Building a nanobody against a bacterial deaminase

The target is 2-iminobutanoate/2-iminopropanoate deaminase from Acetobacteraceae.

Target sequence: MPREVVKSAECAPTPNFFSQAVKVNGMVFVSGQLSRDAAGTVIGKGDMAAQTRQVIANLQSVLRAAGGDLRHIVKLTAFMTDMSRAPEAWAVREEFFAGHPPASTGVQVQRLTHPDFMIEMEAIAVIDE

Starting nanobody binder, numbered sequentially along its chain: QVQLVETGGGLVQAGGSLRLSCVASGGVDSINIVGWFRQAPGKERDFVAGILRRKPYTYYQDSVKGRFTISRDNAKNTVYLQMNSLKPEDTAVYYCKADLRSGGEVLPDNVVWGRGTLVTVSS

The predicted pose of the binder on its target:
Amino acid sequence: MPREVVKSAECAPTPNFFSQAVKVNGMVFVSGQLSRDAAGTVIGKGDMAAQTRQVIANLQSVLRAAGGDLRHIVKLTAFMTDMSRAPEAWAVREEFFAGHPPASTGVQVQRLTHPDFMIEMEAIAVIDE
Amino acid sequence: QVQLVETGGGLVQAGGSLRLSCVASGGVDSINIVGWFRQAPGKERDFVAGILRRKPYTYYQDSVKGRFTISRDNAKNTVYLQMNSLKPEDTAVYYCKADLRSGGEVLPDNVVWGRGTLVTVSS
């Protein structure tokens, strides 16, 4: 099966050992997105709502580069460092996903790749053809 | 455009209480979440408490649970922070922050901050 590497210039570049996303057979596997902009700057330190918005913006940018959008997400997985802040993440997610709710997993983890990150989300999307 | 004004800061002895108010004006219907943050001298701004505008969910930093209560009066576009059993380590400038809905477009930096109100807790 041919696989297509997906890149968006609106997201921070990745190192050469993983892709922002991979598309195969109309499925898009989006690498975990963190709260950083295209320059790699951490956005919304200490602010779960702001971080969730940045993460969703990054997911959208990657999916648009793959020919889709947020409505094509069928599975979201969220990793949070402090589940007591989940109501902020839920309120932001509801704004963008209540019309097309994906299958969902949310878990608390001890750490993300940098202590300033509070949430990471990965996604699986289905885009016809 | 949404504007936030905090009031109620001041000097209080340890063990005392203060009530902060955050009054919102402008396009208040866009407000999604309101939070209180604080910045102690020489430290980064830190989360204190938050409340959803449209659902009855509140959440708190662990160090203030049981001592601080966030509440809202949507008819007055006001969010309150009742601070009880105050400690010297609660000394900080307290900022109100509103997260704004963007509709269909995802805007990562769609927030408004107030100018802050100083809370000083003496030993």

Every structure and change in binding described here is a computer prediction, not a measurement.

What happens when the binder takes p.Arg101Ser and p.Leu107Phe in CDR3? Predicted affinity falls. Arg101 rests against target Glu95, which the short serine hardly reaches, while leucine and phenylalanine at 107 both only graze target Arg53. Losing a long, positive side chain beside an acid may be the cost, though the swaps are not tested separately.

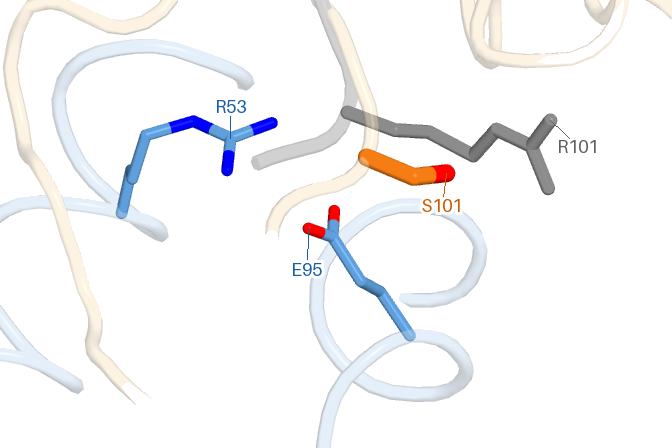
The p.Arg101Ser swap near target Arg53 and Glu95, with the old side chain gray, the new one orange and target residues blue. The close-ups each come from a single predicted structure, whose polar contacts are dashed; the text goes by what most predictions agree on, which may be fewer bonds.

How does the starting design respond to p.Tyr57Glu in CDR2 with p.Asp99Met in CDR3? Predicted affinity falls sharply, and the mutant cannot be placed reliably on the target. Tyr57 originally leans on target Pro87, while Asp99 touches target Ala49 and forms a salt bridge with target Arg53. Methionine cannot supply that charge pairing, although the new glutamate could also be responsible.

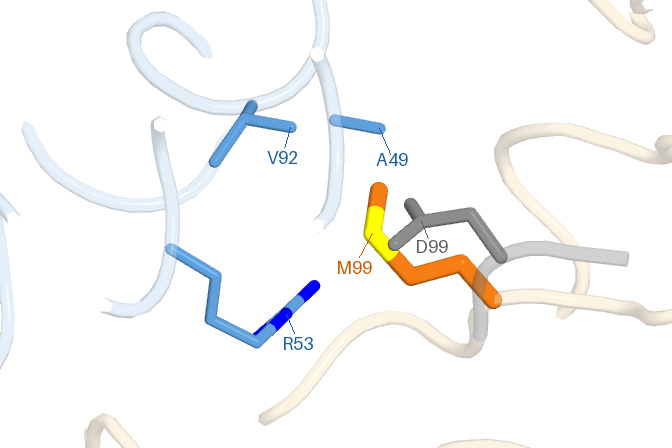
The p.Asp99Met swap near target Ala49, Arg53 and Val92.

What does p.Leu107Lys do in CDR3? Predicted affinity rises, and this mutant becomes the working design. Lysine, like leucine, only brushes target Arg53, so direct contact does not explain the gain. Elsewhere, binder Lys97 settles against target Asp47 as binder Phe37 leaves it, and binder Asp109 reaches target Ile43.

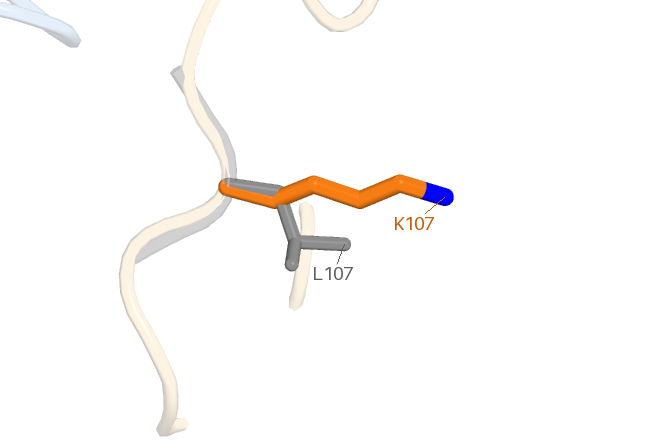
The p.Leu107Lys swap, with no target residue close enough to draw.

What comes of p.Ile33Phe in CDR1? The result is a fall in predicted affinity. Isoleucine fits against target Glu88 and Ala91, whereas phenylalanine keeps Glu88 but trades Ala91 for Ala49. Binder Leu52, Asp99 and Asp109 also lose contacts, suggesting that the larger ring disturbs the fit around it.

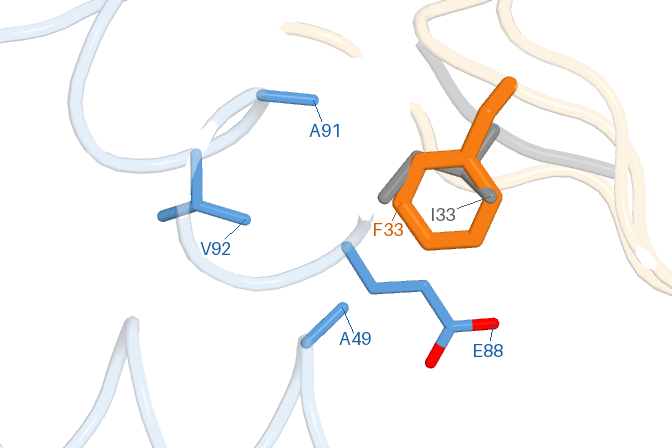
The p.Ile33Phe swap among target Ala49, Glu88, Ala91 and Val92.

How does p.Leu52Met in CDR2 fare alongside p.Gly103Leu and p.Glu105Gln in CDR3? Predicted affinity falls a long way. Leu52 touches target Pro87 and Ala91, but methionine keeps only Ala91. Gly103 skims target Glu95 and Phe96, while leucine finds no lasting contact. At 105, a salt bridge to target Arg64 becomes a hydrogen bond. Any of these could contribute.

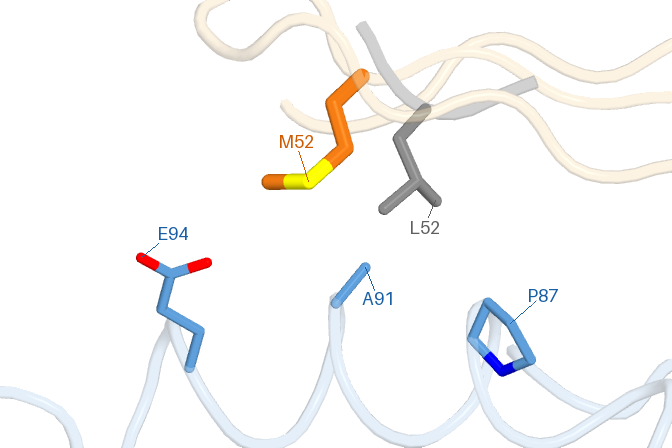
The p.Leu52Met swap near target Pro87, Ala91 and Glu94.

And p.Glu105Trp on its own? Here predicted affinity falls steeply. Tryptophan lies against target Arg64 but cannot form glutamate's salt bridge, and new backbone hydrogen bonds from binder Gly104 and Val106 to target Gln60 do not compensate. Since the glutamine mutant also removes the charge, an acid appears to suit this spot.

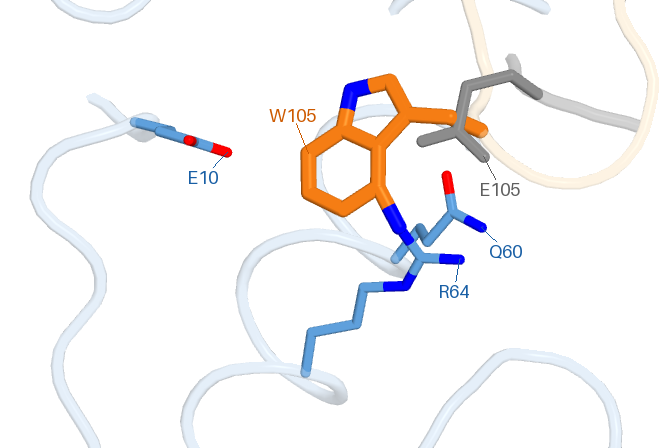
The p.Glu105Trp swap near target Glu10, Gln60 and Arg64.

What follows from pairing p.Leu52Phe in CDR2 with p.Ser102Asp in CDR3? There is a large fall in predicted affinity, with no dependable binding position. In the working design, Leu52 sits against target Pro87 and Ala91, and the Ser102 backbone hydrogen-bonds to target Glu95. The ring may crowd the first site, or aspartate may be repelled by the glutamate at the second.

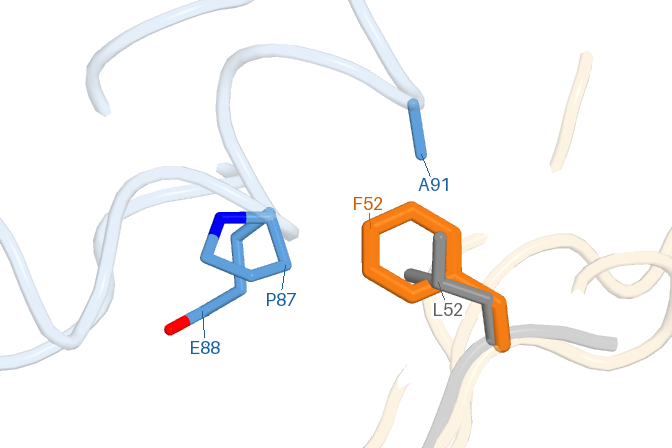
The p.Leu52Phe swap near target Pro87, Glu88 and Ala91, with the mutant laid onto the working design's pose.

What is the effect of p.Arg54Asn in CDR2? Predicted affinity falls, although neither side chain holds a steady contact with the target. Binder Phe37 regains target Asp47, and the CDR3 backbone picks up hydrogen bonds to target Gln60, so the contacts leave this loss unexplained.

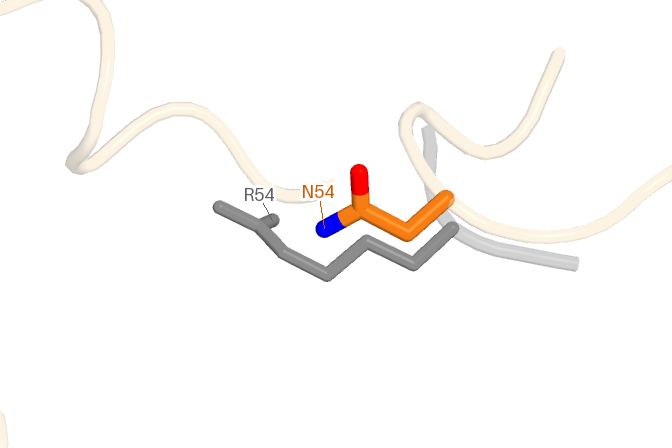
The p.Arg54Asn swap, with no target residue near enough to show.

How do p.Asp99Gln and p.Val106Thr play out in CDR3? Together they make predicted affinity fall. Glutamine gives up the salt bridge to target Arg53 and hardly reaches target Ala49, and neighboring binder Leu100 loses its backbone hydrogen bond to that arginine. Threonine keeps valine's contacts with target Ile56, Ala57 and Phe96 and adds a hydrogen bond to Gln60. The missing charge is a plausible cause, but so is a polar group on a largely hydrophobic patch.

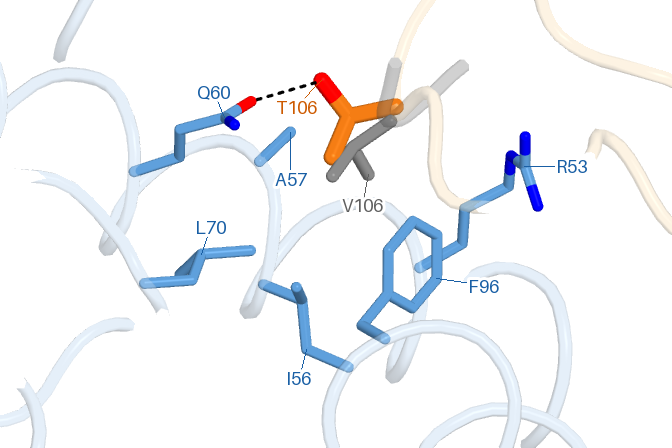
The p.Val106Thr swap near target Ile56, Ala57, Gln60 and Phe96.

Where does p.Leu100Pro in CDR3 lead? Predicted affinity falls heavily, and the mutant's placement becomes uncertain. Leu100 hydrogen-bonds to target Arg53 through its backbone. Proline restricts backbone angles and has no amide hydrogen, so it probably upsets the loop shape that makes this contact possible.

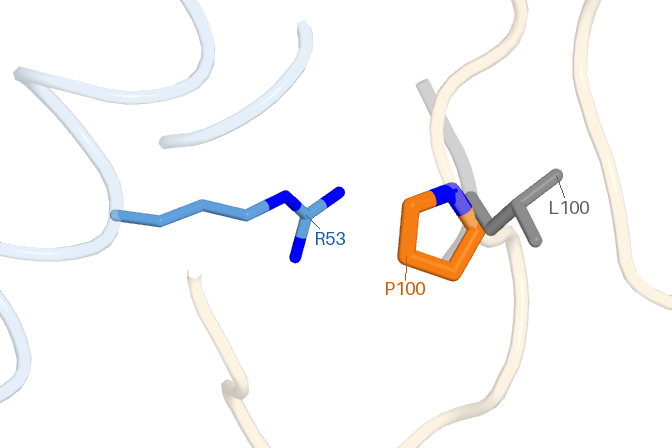
The p.Leu100Pro swap beside target Arg53, with the mutant overlaid on the working design's pose.

What if p.Leu52Phe in CDR2 is combined with p.Asp99Glu and p.Pro108Gln in CDR3? Predicted affinity falls greatly, and no trustworthy complex emerges. The swaps alter Leu52 against target Pro87 and Ala91, Asp99 against target Ala49 and Arg53, and Pro108 against target Gln54 and Ala57. Glutamate keeps the charge with a longer reach, but its effect cannot be separated from the others. Both mutants carrying Phe52 fare this way, which casts suspicion on the ring without proving the case.

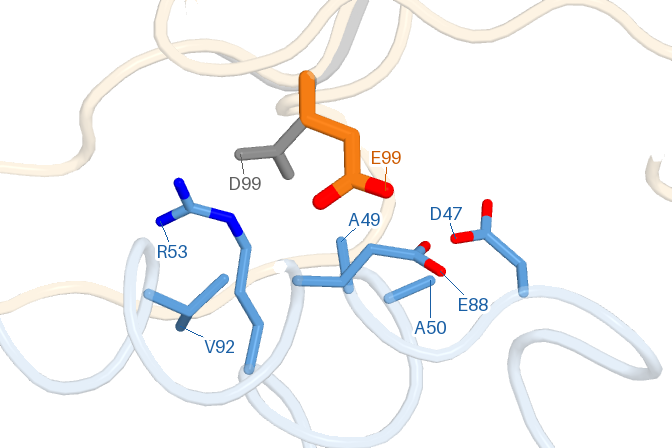
The p.Asp99Glu swap near target Asp47, Ala49 and Arg53, with the mutant superimposed on the working design's pose.

What about p.Arg53Trp and p.Tyr59Trp in CDR2, together with p.Val111Asn in CDR3? Predicted affinity rises substantially, and all three swaps enter the working design. Binder position 53 has no stable contact before or after, and 111 merely shifts from grazing target Asp47 to grazing Ala50. Tyr59 lies against target Arg85, Pro87 and Glu88; tryptophan gives up Arg85 but adds a hydrogen bond to Glu88, which its ring nitrogen can donate. Binder Asn32 also gains a hydrogen bond to the backbone of target Ala91, while binder Leu52 loses touch with that alanine. Trp59 offers the most visible explanation, but the credit belongs to the set.

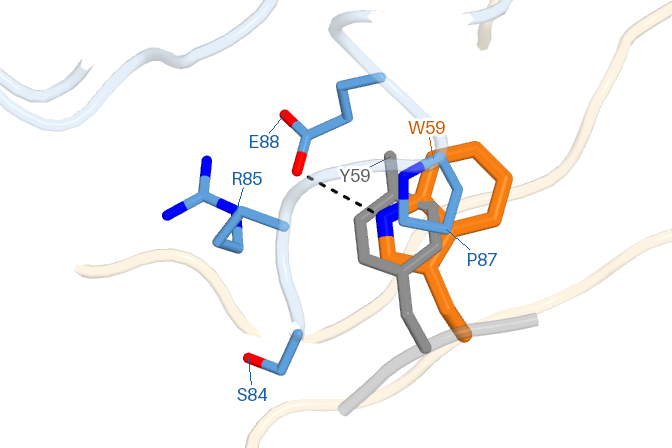
The p.Tyr59Trp swap near target Ser84, Arg85, Pro87 and Glu88.

How does p.Ser102Gly in CDR3 compare? Predicted affinity holds about level, and the working design keeps serine. Glycine preserves the backbone hydrogen bond to target Glu95, although neighboring binder Gly103 loses its own. The serine side chain therefore seems to contribute little.

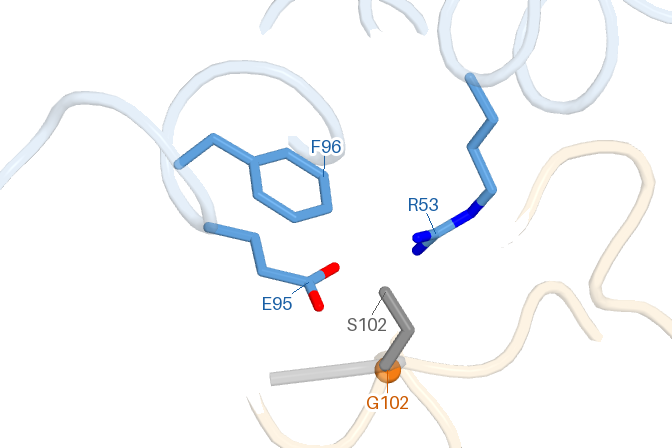
The p.Ser102Gly swap near target Arg53, Glu95 and Phe96.

What results from p.Tyr57Thr in CDR2 and p.Asn110Ala in CDR3? Predicted affinity rises, and both swaps join the working design. Threonine loses tyrosine's contact with target Pro87, while alanine nestles against target Arg53, which asparagine only skims. A small side chain may allow a closer approach there, though neither swap is isolated. The ring at 57 is evidently dispensable in this setting.

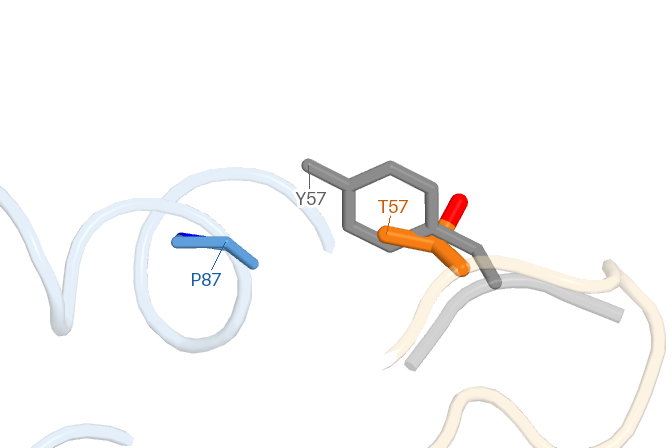
The p.Tyr57Thr swap beside target Pro87.

How does the working design take p.Arg101Leu and p.Pro108Asp in CDR3? Its predicted affinity falls, so neither swap is kept. Leucine still meets target Glu95, but without arginine's positive charge. Aspartate abandons proline's contacts with target Gln54 and Ala57, and binder Val106 loses a backbone hydrogen bond to target Gln60. Binder Glu44 also comes close to target Asp116, a pairing of like charges. Either swap could underlie the loss.

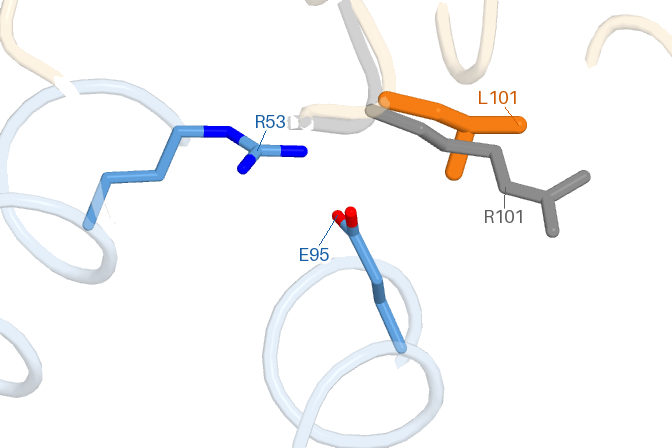
The p.Arg101Leu swap near target Arg53 and Glu95.

The best design overall carries p.Arg53Trp, p.Tyr57Thr, p.Tyr59Trp, p.Leu107Lys, p.Asn110Ala and p.Val111Asn. Its interface is modelled with confidence, and its predicted affinity is far above that of the start.

Final sequence: QVQLVETGGGLVQAGGSLRLSCVASGGVDSINIVGWFRQAPGKERDFVAGILWRKPTTWYQDSVKGRFTISRDNAKNTVYLQMNSLKPEDTAVYYCKADLRSGGEVKPDANVWGRGTLVTVSS

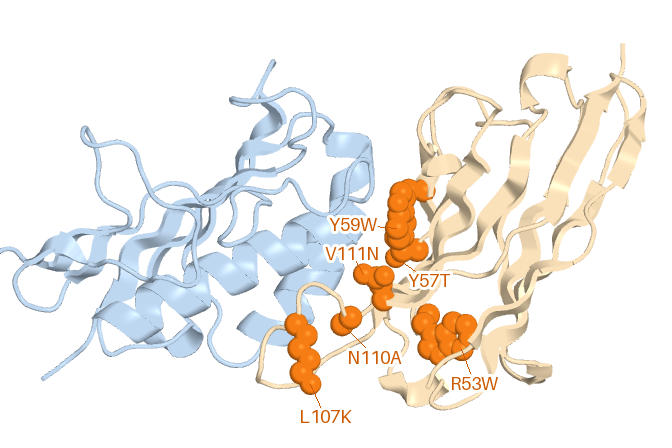
The whole final complex, with the target pale blue, the binder pale orange and side chains that differ from the start as orange spheres.

What does this target want from a binder? The predictions favor complementary charges across a mostly helical surface: binder Asp99 and Glu105 facing target Arg53 and Arg64, and binder Lys55, Lys97 and Arg101 facing target Glu94, Asp47 and Glu95. They also favor compact nonpolar side chains, with binder Ile33 at target Glu88 and Ala91, Val106 at target Ile56, Ala57 and Phe96, Pro108 at target Gln54 and Ala57, and Ala110 at target Arg53. An aromatic hydrogen-bond donor at binder 59 appears to suit target Pro87 and Glu88, and binder 100, 102 and 103 contribute through their backbones.

Single swaps give the clearest warnings: the predictions disfavor phenylalanine at binder 33, asparagine at 54, proline at 100 and tryptophan at 105. On evidence from combined swaps only, they also argue against phenylalanine at 52, an acid at 102, and replacing Asp99, Arg101 or Pro108.